The target was an acyl carrier protein from Streptomyces.

Target sequence: MADDTAETIGALPLPAPDDEEPLASTVRAEWTAALGLDDVPGNASFFEVGGHSLAVIRLLARIERQLGVKLAVAEFFDAPTLESFTAAVAARQPRAARGRVRGRL

Starting minibinder: PSPPVRRLIAIIDRHLRVALEARRRATTDDERREVKLAVGAAILMGKKFGPEDAQVRRIVRFAERALEVPEDEFDAEIEKAIAVARQ

The two are predicted to dock like this:
Amino acid sequence: MADDTAETIGALPLPAPDDEEPLASTVRAEWTAALGLDDVPGNASFFEVGGHSLAVIRLLARIERQLGVKLAVAEFFDAPTLESFTAAVAARQPRAARGRVRGRL
Amino acid sequence: PSPPVRRLIAIIDRHLRVALEARRRATTDDERREVKLAVGAAILMGKKFGPEDAQVRRIVRFAERALEVPEDEFDAEIEKAIAVARQ
Repeated sequence: MADDTAETIGALPLPAPDDEEPLASTVRAEWTAALGLDDVPGNASFFEVGGHSLAVIRLLARIERQLGVKLAVAEFFDAPTLESFTAAVAARQPRAARGRVRGRL
Repeated sequence: PSPPVRRLIAIIDRHLRVALEARRRATTDDERREVKLAVGAAILMGKKFGPEDAQVRRIVRFAERALEVPEDEFDAEIEKAIAVARQ
């Protein structure tokens, strides 16, 4: 019986190359927590699924605390879906640019 | 106003009401700053998504004044913005 690869990230140097970024998982967790939802489509607008401006303010503060990325509210309105917000956060992690580009497109 | 603008106004009204409720519960300077930032976000939403609508512009004007007046006048200006939103 093969165990799931449940290797603890903190005990090992790095996950495998080309793995999903932990950034995306972190942003999704904060996004869904800010909305009080368990499941949010990546292409749904924050405001269409019940988000409001105080929730945005708190979400941005949490992202800054956890990931070191500061976004203005105006930038949030230009990227108001989970998918677009995640991309905007990733683009603003200068120290995390390693492995950033993989020509999937 | 058109259906999309009516939805925008309802959203702004709710955001301003949530902000007032948060202000009434706020006990720290950081919490009070969060409330003002949330009002600023609602202003930006009105300007971005409904800048040509007269009712939206009136709501935004009162919300902007709330950020410019002394703290003891803040709630009154937000209540004026909410009153316009409910018209």

All structures here were predicted, and every binding outcome was computed from their interfaces rather than measured.

## Variant 1: A41G

Applied to the starting design, A41G was predicted to disfavor binding. The swap removed a methyl group from helix 2 of the binder. Neither version could be placed reliably on the target, so contacts did not explain the result, although glycine's flexibility generally makes a helix less stable.

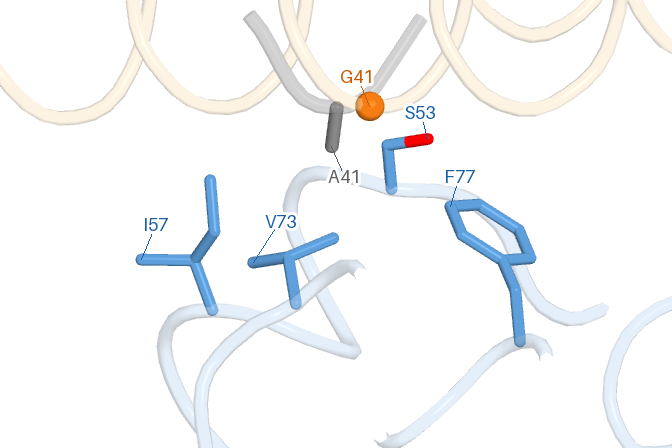
A41G with target S53, I57, V73 and F77, showing the old side chain in gray, the new one in orange and target residues in blue. The close-ups each come from a single predicted structure, whose polar contacts are dashed; the text follows the consensus of the predictions, so the two can differ.

## Variant 2: V18P

With V18P in helix 1, the binder was predicted to hold the target more loosely. Its position on the target was uncertain before and after. Proline lacks the backbone NH needed for a helical hydrogen bond, so it may have distorted the helix.

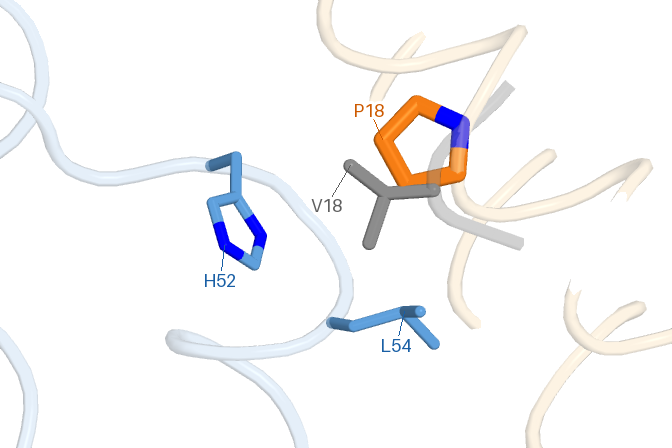
The binder's V18P swap with target H52 and L54.

## Variant 3: K48H

Summary for K48H: a predicted setback. A long, positively charged side chain on helix 2 became a shorter, mostly neutral ring. The loss of reach or charge may have mattered, but there were no dependable contacts to show it.

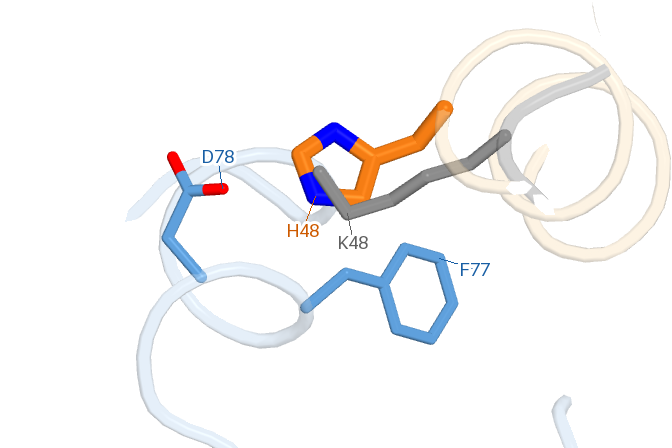
Close-up of K48H beside target F77 and D78.

## Variant 4: L44W

Introduced into helix 2, L44W was computed to disfavor binding. Tryptophan needs considerably more room than leucine and may have been hard to accommodate. With neither complex modelled convincingly, the cause stayed open.

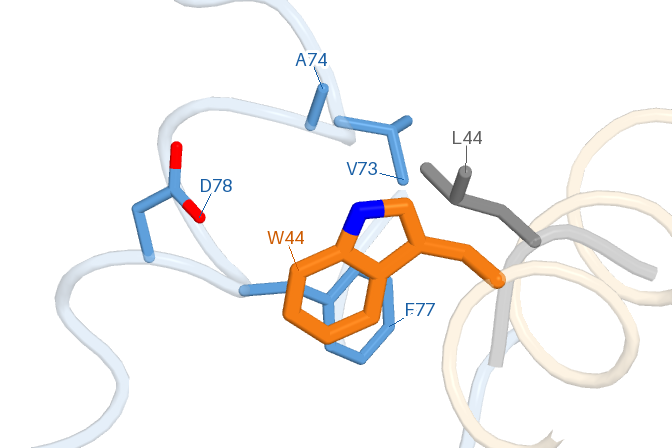
L44W shown with target V73, A74, F77 and D78.

## Variant 5: K36R

The K36R binder was predicted to hold the target about as well as the working design. The swap preserved a positive charge on helix 2. K36 had no reliable placement relative to the target, and R36 made no consistent contact with it. The swap was not kept.

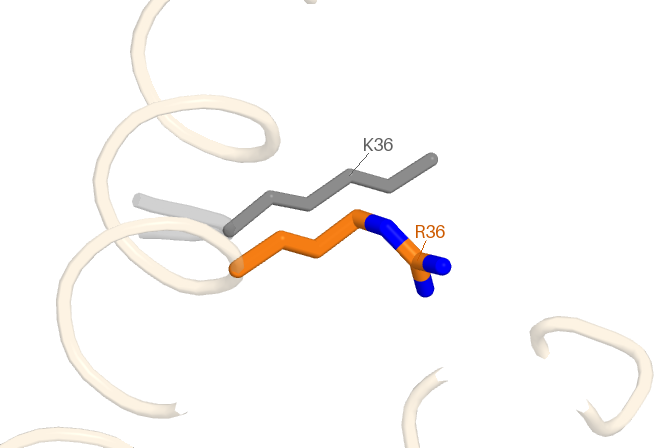
K36R on the binder, with no target residue near enough to draw.

## Variant 6: A41K

For A41K, the prediction was a setback. A small helix 2 side chain became long and charged, and the binding arrangement remained unresolved. Since glycine had also fared worse, alanine's combination of small size and helix preference may have suited this position. The starting sequence remained the working design.

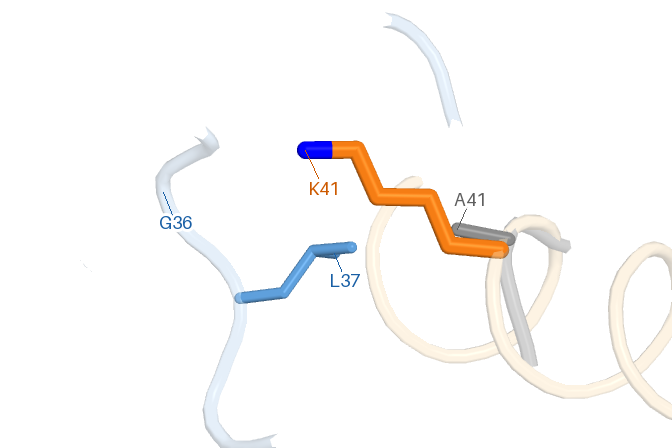
A41K with target G36 and L37, the old binder superimposed on the new pose.

## Variant 7: M45W

Applied to the working design, M45W was predicted to favor binding. The methionine version had no trustworthy placement, whereas W45 on helix 2 rested against target F47 and F77. Its broad aromatic ring plausibly helped this version of the binder settle on those two hydrophobic side chains. M45W was carried forward.

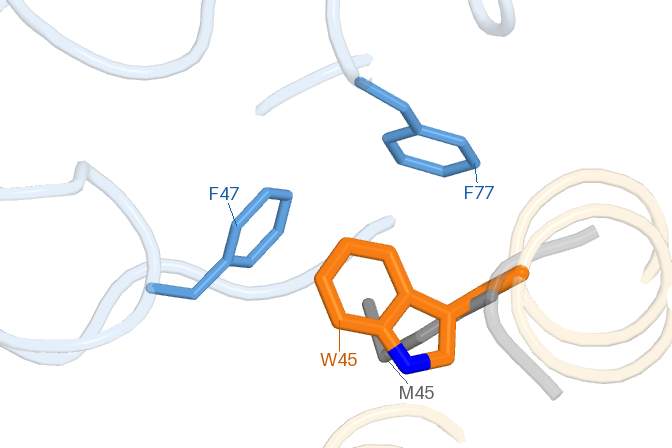
The M45W swap beside target F47 and F77.

## Variant 8: K48R

With K48R, the binder was expected to bind more loosely. K48 on helix 2 had lain against target F77 and formed a salt bridge with target D78. After the swap, the binder could no longer be placed with confidence. Arginine retained the charge, which suggested that lysine's slimmer shape mattered too.

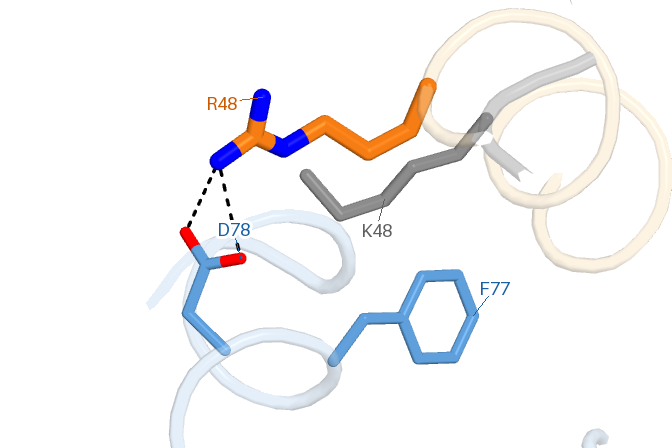
K48R shown with target F77 and D78.

## Variant 9: E34V

Summary for E34V: a large predicted setback. E34 on helix 2 had formed a salt bridge with target R58, and the valine variant had no dependable binding arrangement. An acidic side chain may have suited the surroundings of that arginine better than a branched hydrophobic one. The swap changed charge and shape together, so it did not isolate the salt bridge's contribution.

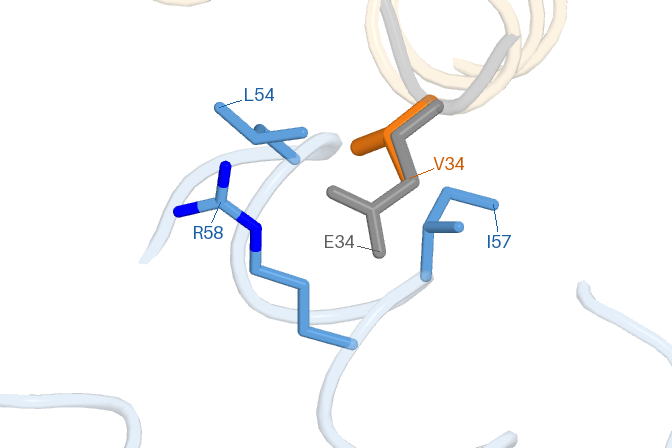
E34V with target L54, I57 and R58, the variant superimposed on the earlier design's pose.

## Variant 10: L44M

In the working design, L44M was computed to disfavor binding strongly. L44 on helix 2 had been in contact with target F77, but with methionine the placement became uncertain. Both residues are hydrophobic, as is the tryptophan tried earlier, so the position appeared to prefer leucine's compact, branched shape.

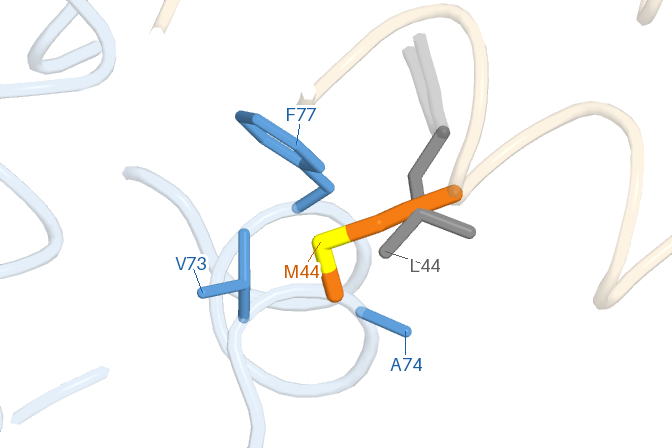
Close-up of L44M with target V73, A74 and F77.

## Variant 11: K48E

The K48E binder was predicted to hold the target far more loosely. The lysine's contact with target F77 and salt bridge to target D78 gave way to an unresolved complex. Glutamate probably put a repelling charge near that aspartate. Histidine, arginine and glutamate had now all fallen short here, consistent with a need for both a positive tip and a slender hydrocarbon stem.

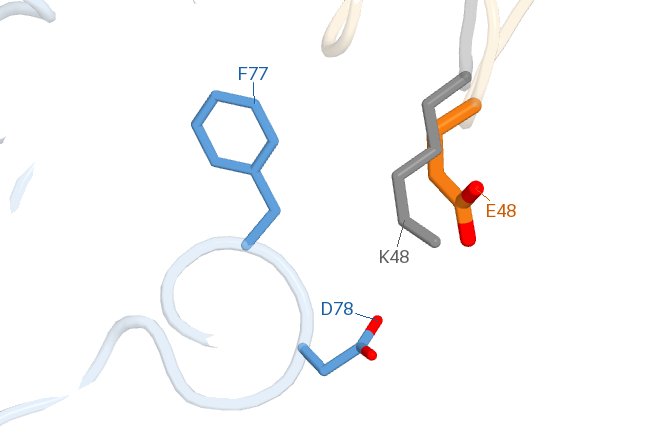
The K48E swap next to target F77 and D78.

## Variant 12: H15S

For H15S, the prediction was a large improvement. H15 on helix 1 had pressed against target F47, H52 and S53. The smaller serine retained only the contact with S53 and formed a hydrogen bond to its backbone.

Elsewhere, binder I11 gained contact with target F77, binder R14 with target H52, and binder W45 with target S53, while binder K48 lost its contact with target F77. Removing the ring may have let the binder sit more comfortably against the target. H15S joined M45W in the working design.

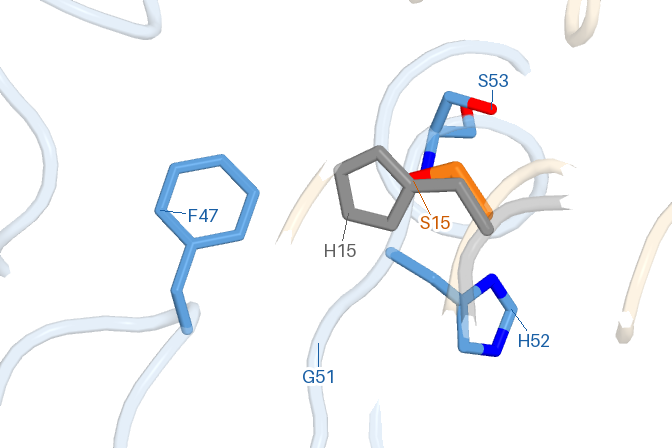
H15S shown with target F47, G51, H52 and S53.

## Variant 13: W45G

Applied to the working design, W45G was predicted to favor binding. W45 on helix 2 had touched target F47, S53, V56, V73 and F77 and hydrogen-bonded to the backbone of V73. Glycine only grazed F77. Binder K48 regained its contact with target F77, while binder I11 and R14 lost theirs with target F77 and H52, respectively.

These contacts did not readily explain the gain. Tryptophan may have been useful while the binder had H15, then become more bulk than the interface needed with S15. Glycine was never compared directly with methionine. W45G was carried forward.

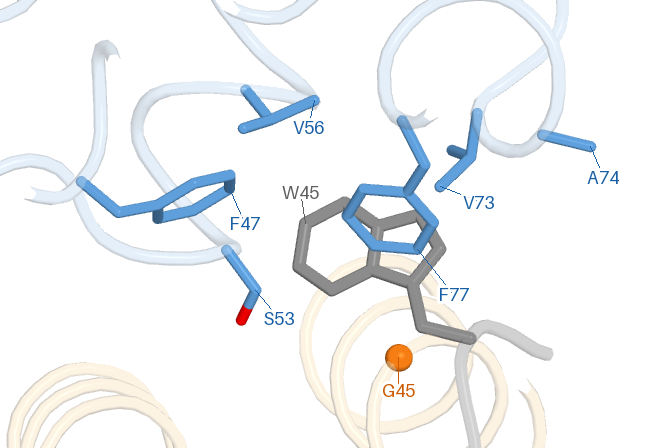
W45G among target F47, S53, V56, V73, A74 and F77.

## Variant 14: S15H

With S15H restoring the original helix 1 residue, the binder was expected to bind far more loosely. Histidine kept serine's contact with target S53 and the hydrogen bond to its backbone, and added contacts with target F47 and H52. That bond alone therefore could not account for serine's advantage. Small size was the likelier reason, since serine was strongly preferred with either tryptophan or glycine at binder position 45.

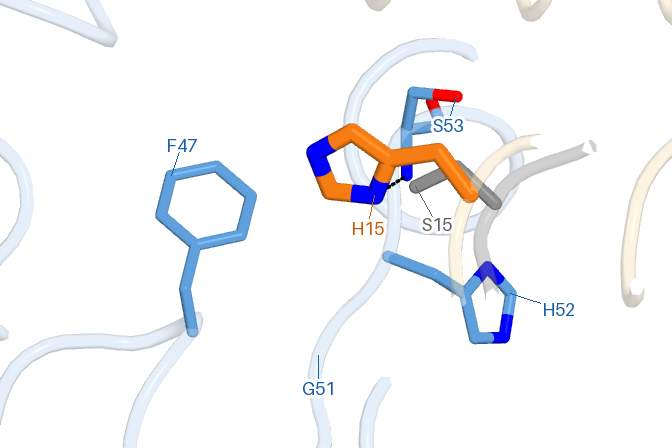
Close-up of S15H with target F47, G51, H52 and S53.

## Variant 15: A38E

Summary for A38E: a large predicted setback. A38 on helix 2 had nestled against target S53 and L54, with its own backbone hydrogen-bonded to S53. The glutamate variant could not be positioned reliably. Such a close backbone approach probably left little space for a larger side chain, particularly a charged one.

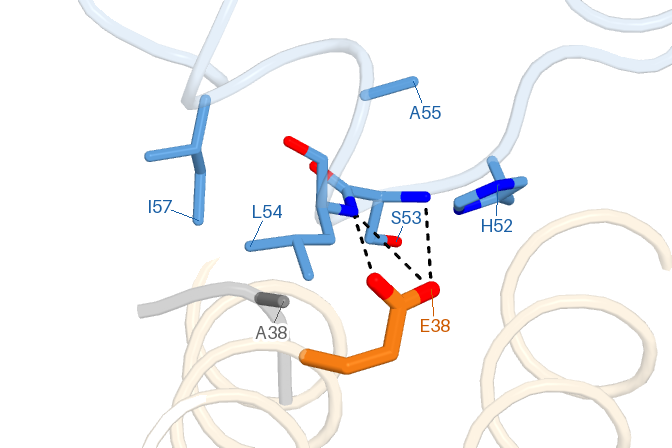
A38E with target H52, S53, L54, A55 and I57.

## Variant 16: E34D

In the working design, E34D was computed to be binding-neutral. Shortening this helix 2 side chain by one carbon exchanged the salt bridge with target R58 for a contact with target I57. That particular bridge thus seemed dispensable, although the valine result suggested that an acidic or polar group still mattered. The working design kept E34.

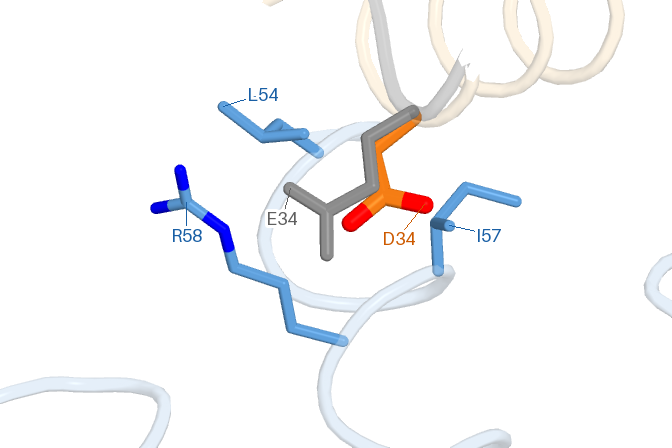
The E34D swap beside target L54, I57 and R58.

## Variant 17: A38V

The A38V binder was predicted to hold the target far more loosely. Alanine had fitted against target S53 and L54 and made a backbone hydrogen bond to S53, whereas valine left no convincing placement. A charged and a hydrophobic replacement had both fared badly at this helix 2 position, pointing to size as the likely limit.

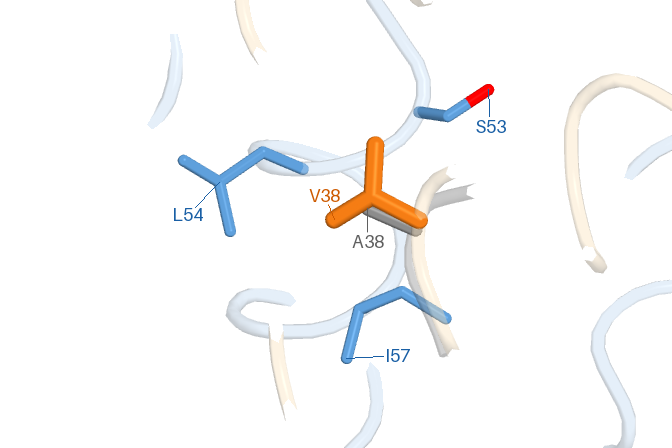
A38V shown with target S53, L54 and I57.

## The final design

The best design overall was variant 13, which was predicted to bind far better than the start and had a confidently modelled interface. Its net changes were H15S and M45G, the latter reached by way of tryptophan.

Final sequence: PSPPVRRLIAIIDRSLRVALEARRRATTDDERREVKLAVGAAILGGKKFGPEDAQVRRIVRFAERALEVPEDEFDAEIEKAIAVARQ

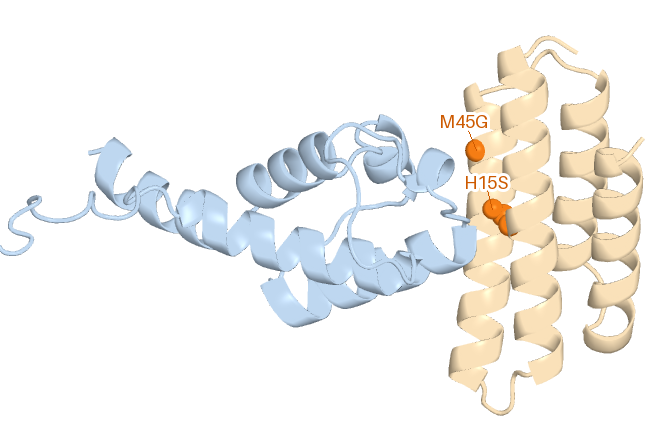
The whole final complex, with the target in pale blue, the binder in pale orange and side chains that differ from the start as orange spheres.

## What the predictions favored

The predictions favored a binder with small residues facing target S53. On helix 1, S15 hydrogen-bonded to that residue's backbone, and on helix 2, A38 sat against target S53 and L54. Nearby, binder I11 met target F47, and binder V18 met target H52 and L54. Binder R14 touched target G50 and hydrogen-bonded to the backbones of target F47 and G51.

Helix 2 also supplied a hydrophobic face, with L37 on target I57, A41 on target V73, L44 on target V73, A74 and F77, and F49 on target F77. Complementary charges flanked it: glutamate or aspartate at binder position 34 near target R58, and lysine at position 48 opposite target D78. At position 45, glycine was preferred to tryptophan once S15 was present. Binder I11, R14, L37 and F49 were never varied, so their roles rested on modelled contacts alone.

The predictions argued most strongly against histidine at binder position 15, larger residues at 38, valine at 34, methionine at 44 and a reversed charge at 48. They also disfavored proline at 18, glycine or lysine at 41, tryptophan at 44, and histidine or arginine at 48. Overall, they favored a close fit with matched charges over bulky side chains that simply touched more of the target.